The target is a TIGR03086 family protein from Thermomonospora, possibly a single domain of it. Its site combines helices and loops, with aromatic side chains lying among charged ones. All structures and binding outcomes here are computed predictions, and none comes from an experiment.

Target sequence: MIGEMGAMARAVRRDTVLHSFERVQGEVEARLAAVPPPMMGRPTHLPGWDVRRLAAHLVWVDLRYAAMADHRDPPPRETESAGDGIGGDAAALRRAGERARLAFARPGMLEEWFAAPWCGEQGGCEPGYVLVQHVVIELLTHGWDLARATGQPTDLAPEQARQALEVVHAWYGDPVARGGAGFAPPRPVPEGAGQADRLAAYLGRQI

Starting binder sequence: MRRRLTPREEFNQESRRFWELFDDLFDELDEVDDDDDERERLREELVALGRAYRAFLKDANPETADDMEPSR

Predicted complex (target, then binder):
């Protein structure tokens, strides 16, 4: 009985990770679509990044992970032009997200093992559901940055943000690991802060 | 065992063990209700597991293991 209960509970995060991706992706798409064109040049809280660059980064994240699912190299990271590269508008983000979703929705992909930059020459160190979790964390973190920079509500996908914070605690809770990952120290969380704000604060954002 | 594992197969097998342990601990964490001490204990175990996983990656891939991070 205990083993069966553990096995049933063990499947929960794998069973929900694509739903989490779809939910978070849709909320980020909506935030990007709501940005008036003149605001695309507005600075973000990320040094040297305007809204246009932040949006292009979101598109790149989706395409990077879609490529990883196909065991292919990601697109170039340093595109400067949304028109000549991977794009940086809501339509580009929607297309990139659909490509990533379809790549990981194929049978067996969430349990398949993938090479990632940190796996080195051995390759195959992380399962597909963990790769999708990486994307969810990226989308929540930078979706928050987008919402903050453009004066939109930062309450993206609160249940997914709550779950992502537990994962981020596990992955970056060690002070050495956190410093090596380049995150600033956790910042204060105001009373009544939503879950996406709590995640952002843990990752060094000012709420 | 009929055949010795290659270094790649050994790496993959150990990676699987780490992610099975992560899954088990996250499932336990998700099942905790009003027990703050148990929740904190499980979080500490997860941090320790994360540290061990990074050390494993670094031992196997010293030049690339630190690339495991979200973009800024």
């Amino acid at each position: 009985m205990i083993g069966e209960m553990g096995a049933m509970a063990r499947a929960v995060r794998r069973d929900t990770v694509l739903h989490s991706f779809e939910r978070v992706q849709g909320e980020v798409e909506a935030r990007l679509a709501a940005v008036p064109p003149p605001m695309m040049g507005r600075p973000t809280h990320l040094p040297g990044w305007d809204v246009r660059r932040l949006a292009a980064h979101l598109v790149w994240v989706d395409l990077r992970y879609a490529a990883m699912a196909d065991h292919r190299d990601p697109p170039p990271r340093e595109t400067e032009s949304a028109g000549d590269g991977i794009g940086g508008d809501a339509a580009a983000l929607r297309r990139a997200g659909e490509r990533a979703r379809l790549a990981f929705a194929r049978p067996g992909m969430l349990e398949e093992w993938f090479a990632a930059p940190w796996c080195g020459e051995q390759g195959g160190c992380e399962p597909g559901y963990v790769l999708v979790q990486h994307v969810v964390i990226e989308l929540l973190t930078h979706g928050w940055d987008l919402a903050r920079a453009t004066g939109q509500p930062t309450d993206l996908a609160p249940e997914q943000a709550r779950q992502a914070l537990e994962v981020v605690h596990a992955w970056y809770g060690d002070p050495v690991a956190r410093g090596g990952a380049g995150f600033a120290p956790p910042r204060p969380v105001p009373e009544g802060a939503g879950q996406a704000d709590r995640l952002a604060a843990y990752l060094g954002r000012q709420i | 065992m009929r055949r010795r594992l290659t270094p790649r197969e050994e790496f993959n097998q150990e990676s699987r063990r780490f992610w099975e342990l992560f899954d088990d601990l996250f499932d336990e964490l998700d099942e905790v209700d009003d027990d703050d001490d148990e929740r904190e204990r499980l979080r500490e175990e997860l941090v320790a597991l994360g540290r061990a996983y990074r050390a494993f990656l670094k031992d196997a891939n010293p030049e690339t293991a630190d690339d495991m991070e979200p973009s800024r």

The 72-residue minibinder meets the site with two helices and a C-terminal loop. Each variant is built from and compared with the reference, the best design so far, which is initially the starting binder. Substitutions are always in the binder, and target residues are labelled as such.

What does D30Q/N61R do to the starting design?

Result: It is predicted to impair binding severely. In helix 1, neutral Q30 gives up the salt bridge to target R13. In the loop, R61 hydrogen-bonds to the backbone of target W118 instead of C119. Either change could be responsible.

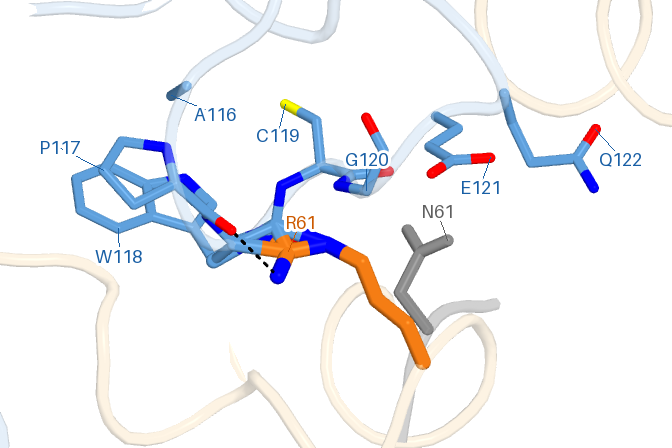
N61R near target W118, C119 and G120, with the old side chain gray, the new one orange and target residues blue. Here and below, any dashes link polar atoms that lie close in one sampled model; the text counts only contacts that most of the models share.

How does R51N/A60P, both in helix 2, compare?

Result: The modelled interaction gets weaker. N51 still touches target D174 but cannot form a salt bridge. The binder shifts, and its N61 leaves target C119 and G120. Proline lacks a backbone NH, so P60 may disturb the helix end.

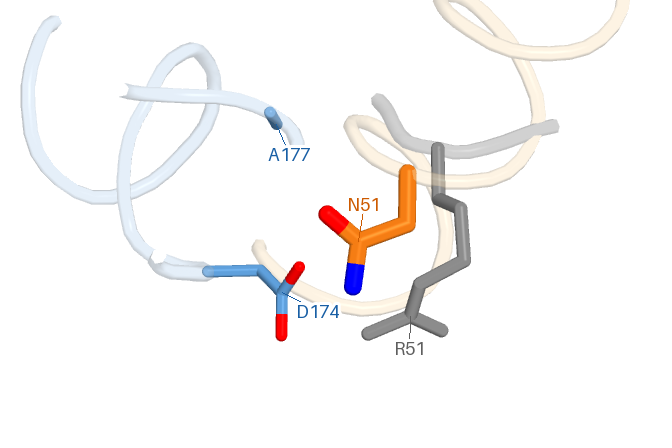
R51N beside target D174 and A177.

What follows from F26Y/R54M/A60V?

Result: The modelled interface deteriorates drastically, and the binder cannot be placed reliably. Originally, F26 in helix 1 rests against target R13, E166, V167 and A170, while R54 in helix 2 hydrogen-bonds to the backbone of target W171. Methionine cannot donate that side-chain bond, but the cause remains uncertain.

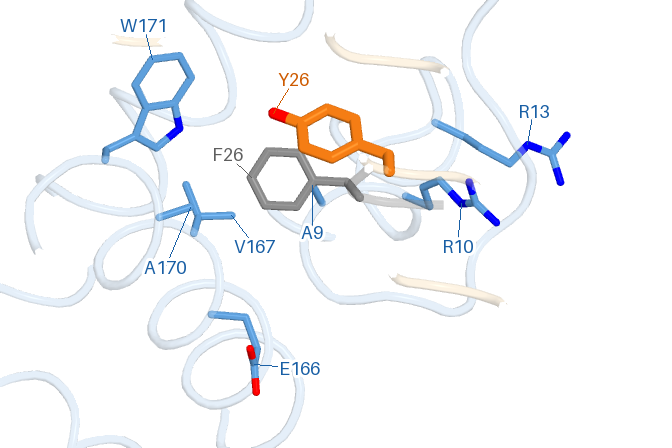
F26Y among target R13, E166, V167 and A170.

What is the effect of V47A/A60S/E69F?

Result: This variant is predicted to bind more tightly and becomes the reference. In the loop, E69 touched only target A181, whereas F69 also reaches target Y172 and F183, an aromatic patch that plausibly suits a ring. The smaller A47 withdraws from target G173 and D174, and S60, like A60, only grazes target Q122. Credit belongs to the combination.

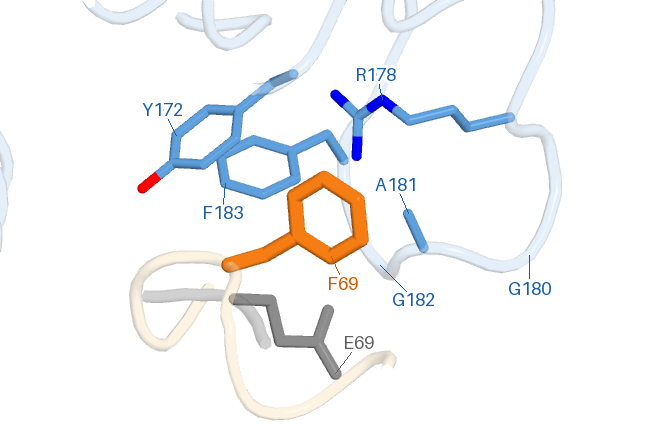
E69F beside target Y172, A181 and F183.

How does the loop respond to T64G/P70A/S71P?

Result: Predicted binding falls sharply. G64 loses the hydrogen bond to the backbone of target P117, and A70 no longer nestles against target E138, Y172 and F183. P71 takes up some of that packing but loses serine's bonds to target R77 and H142, probably a poor exchange.

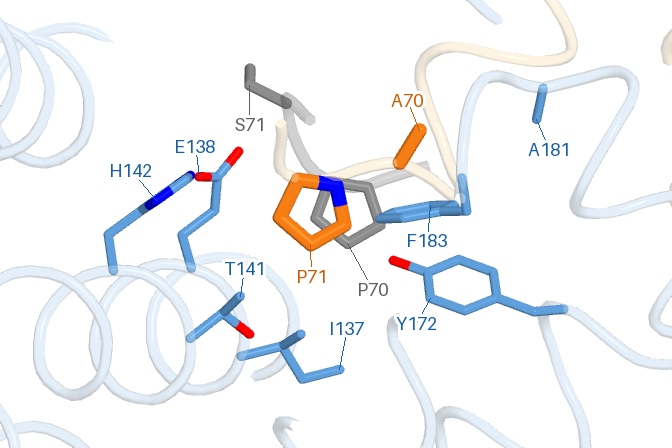
S71P and P70A near target E138, H142, Y172 and F183.

What happens with G50V/T64D?

Result: The modelled interaction gets much weaker. V50 in helix 2 presses against target A170 and W171, while the binder's F26 and W19 lose their respective contacts with those residues, suggesting crowding. D64 stays beside target P117 but lacks threonine's hydroxyl to donate a hydrogen bond.

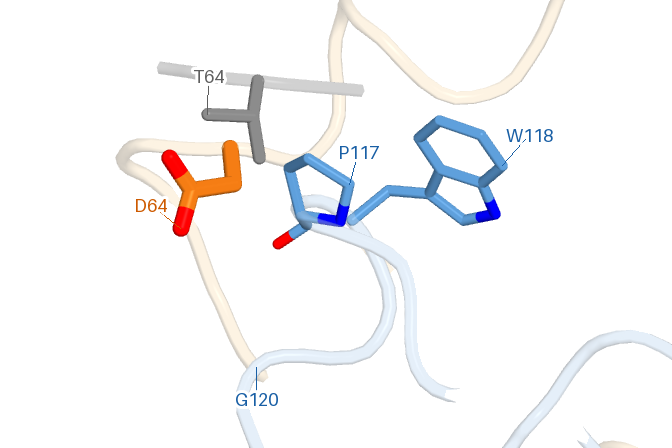
T64D beside target P117, W118 and G120.

What comes of placing two glutamines in the loop, F69Q/S71Q?

Result: The pair is predicted to impair binding. Q69 gains a hydrogen bond to the backbone of target A181 but leaves target Y172 and F183. Q71 keeps its backbone bond to target H142 and loses the bond to target R77. The new polar contact apparently does not repay these losses.

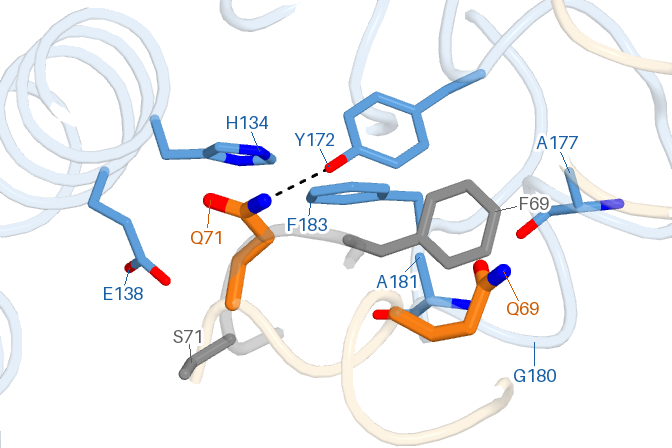
S71Q and F69Q near target E138, Y172, A181 and F183.

How does T64D/M68L fare?

Result: The modelled interface deteriorates markedly. D64 again lacks the bond to target P117. In the same loop, M68 reached target W118, H134 and W171, but L68 touches only W118. Shorter, branched leucine may be unable to span this aromatic pocket.

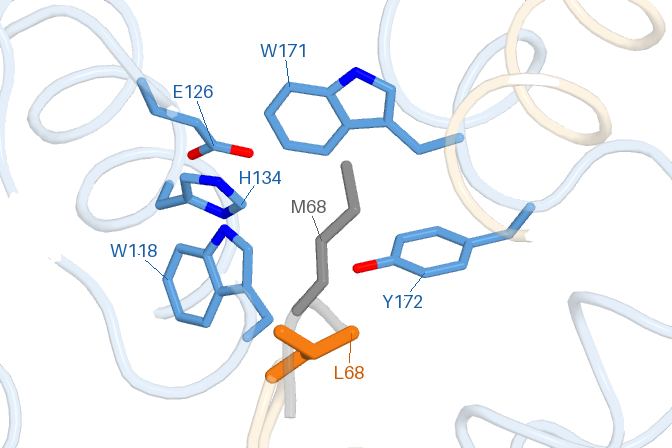
M68L with target W118, H134 and W171.

What about the pairing D30A/M68L?

Result: This design is predicted to bind far more weakly. L68 keeps target W118 and H134 but again misses W171. A30 cannot pair with target R13, which turns to the binder's D23. Leucine is suspect, although it is never tested alone.

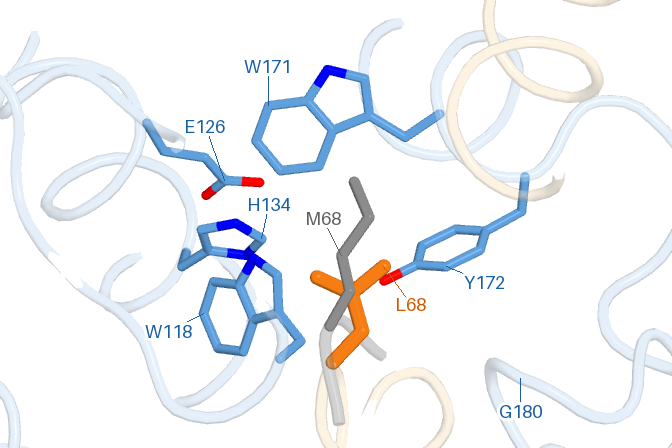
M68L near target W118, E126, H134 and W171.

What does D30E/G50R/F69P change?

Result: A large loss of binding is predicted. E30 preserves the salt bridge to target R13, so keeping that pair is not enough. R50 hydrogen-bonds to the backbone of target H169 and A170, while the binder's R43 loses its bridge to target E166. P69 trades target A181 and F183 for W118, H134 and E138. Added bulk at 50 and the missing ring at 69 may outweigh the new contacts.

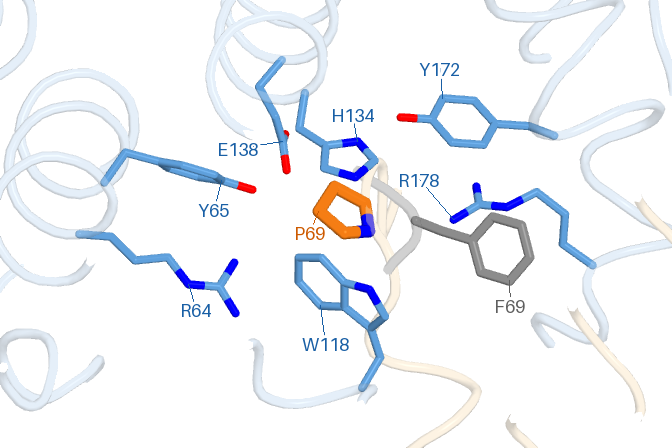
F69P near target W118, H134, E138 and Y172.

How does helix 1 take F22Y/D23V?

Result: The modelled interaction weakens greatly. Y22 lies against target W171 as F22 did. V23 touches target R13 and Y129 but forfeits aspartate's salt bridge to target R14 and hydrogen bond to Y129. The binder's D27 and D30 also lose their bridges, suggesting that a nonpolar residue fits poorly in this arginine-rich patch.

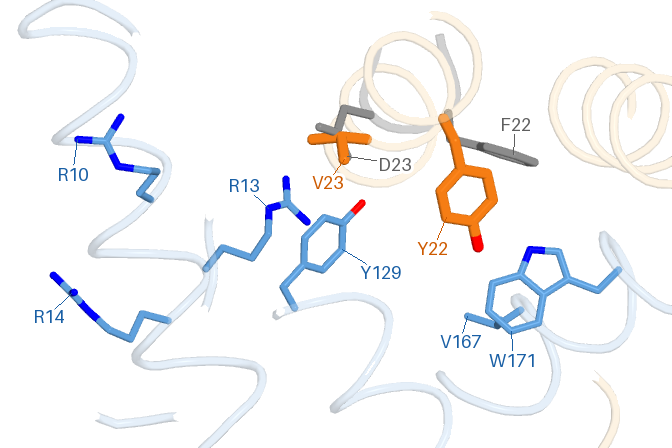
D23V and F22Y near target R13, R14, Y129 and W171.

What is the outcome of R16Q/F22W/M68Q?

Result: These substitutions are predicted to impair binding heavily. Q16 retains contact with target W113. The larger W22 extends beyond target W171 to V167 and A170, possibly displacing the binder's F26, which loses A170. Q68 hydrogen-bonds to target E126 and H134 but, like leucine, misses W171.

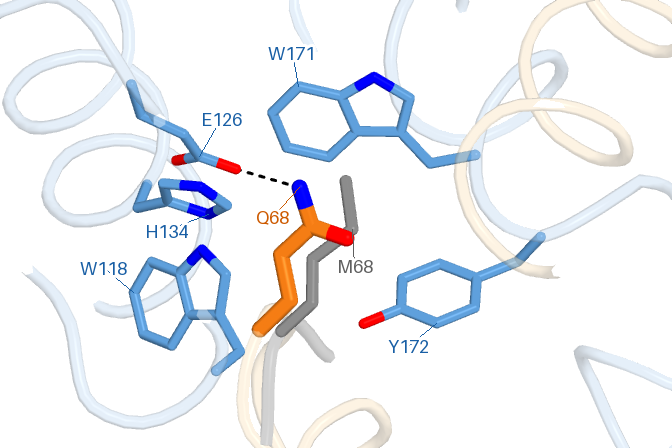
M68Q among target W118, E126, H134 and W171.

Where does G50Q/Y53E/S71E lead?

Result: Predicted binding is far poorer, with no dependable binding arrangement. In the reference, Y53 in helix 2 hydrogen-bonds to target E126, which a glutamate might repel. Q50 adds bulk near target A170, and E71 removes the serine that bonds to target R77. These explanations remain conjecture.

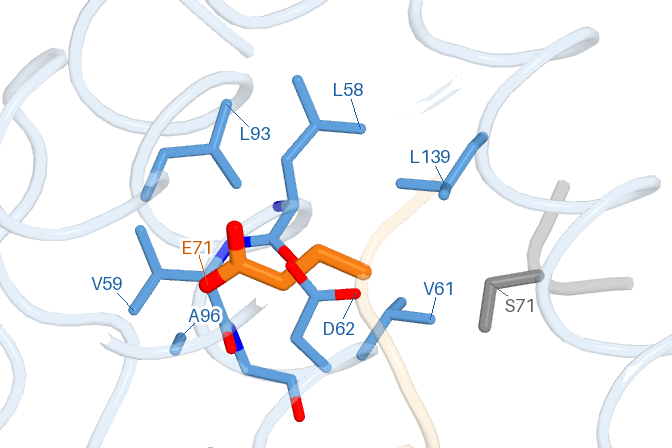
S71E with the variant overlaid on the reference pose, showing target L58, W60, V61 and D62.

How does W19H/M68Y perform?

Result: The modelled interface improves, and this variant becomes the reference. In helix 1, H19 keeps tryptophan's contacts with target W113, P127 and V130, gives up W171 and the backbone bond to C125, and hydrogen-bonds to target E126. Y68 retains methionine's partners, including target W171, and adds packing and a backbone hydrogen bond with target Y172. A smaller ring at 19 may complement a larger side chain at 68, but their effects are not separated.

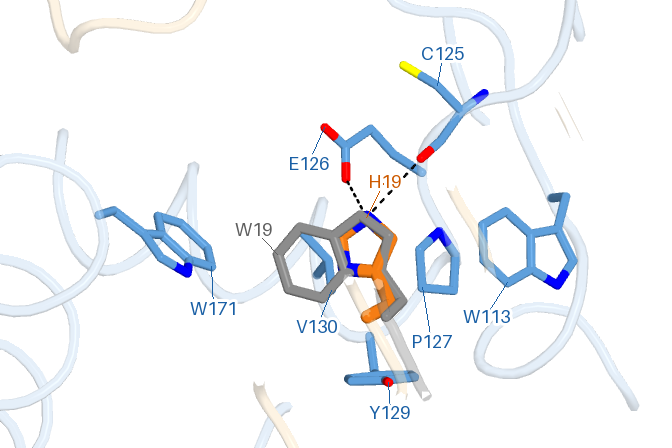
W19H among target W113, E126, P127 and V130.

What does R8K/R54I/L57F bring?

Result: The modelled interaction becomes substantially weaker. K8 in helix 1 is as peripheral as R8, and F57 in helix 2 meets target W118 as leucine did. I54 loses both the bond to the backbone of target W171 and the salt bridge to target D174, making it the likeliest cause.

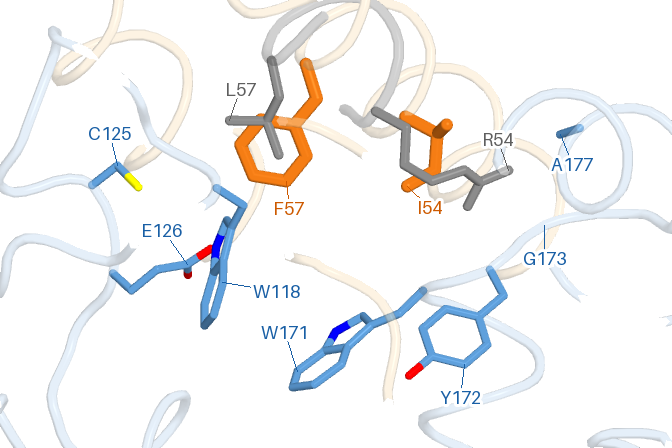
R54I and L57F near target W118, W171, Y172 and G173.

What happens to helix 1 with R16V/F26D/D30W?

Result: The variant is predicted to bind much more weakly. V16 still touches target W113. D26 abandons phenylalanine's seat by target V167 and A170 for target R10, A11 and V12, while W30 rests against target R10 and R13 without a salt bridge. Swapping the aromatic and acidic positions appears to mismatch both surfaces.

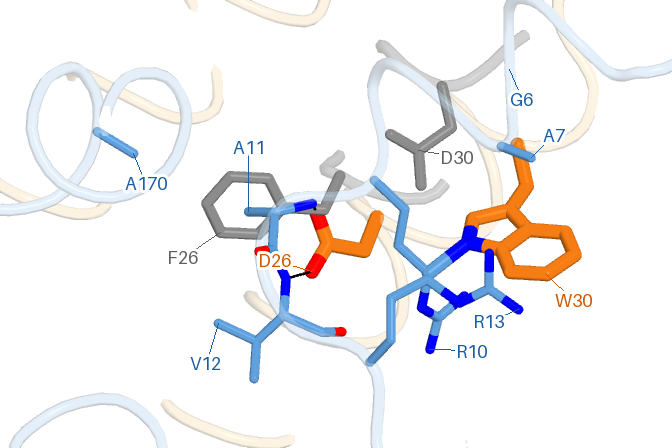
F26D and D30W near target R10, A11, V12 and R13.

The best design overall carries W19H/V47A/A60S/M68Y/E69F. It is predicted to bind more tightly than the starting binder, and its interface is modelled with confidence.

Final binder sequence: MRRRLTPREEFNQESRRFHELFDDLFDELDEVDDDDDERERLREELAALGRAYRAFLKDSNPETADDYFPSR

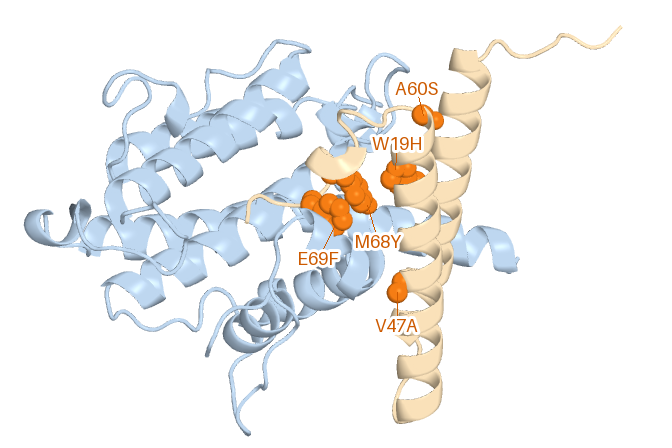
The final complex, with the target pale blue, the binder pale orange and side chains that differ from the start as orange spheres.

Since substitutions always come in groups, preferences at single positions are inferences. In the binder's loop, the predictions favor aromatic side chains at 68 and 69: tyrosine among target W118, H134, W171 and Y172, and phenylalanine against target Y172 and A181. They also favor keeping P70 against target F183, and the small hydroxyl residues T64 and S71 for hydrogen bonding.

In the binder's helices, the predictions favor H19 alongside Y68, phenylalanines at 22 and 26 against the target surface from V167 to W171, and aspartates at 23 and 30 facing target R10 and R13. Y53 supplies a hydrogen bond to target E126, and R54 a long, positive side chain for target D174 and the W171 backbone. The changes to avoid, on these predictions, are bulk at G50, leucine or glutamine at 68, loss of the rings at 26 and 69, and nonpolar replacements at 23, 30 and 54.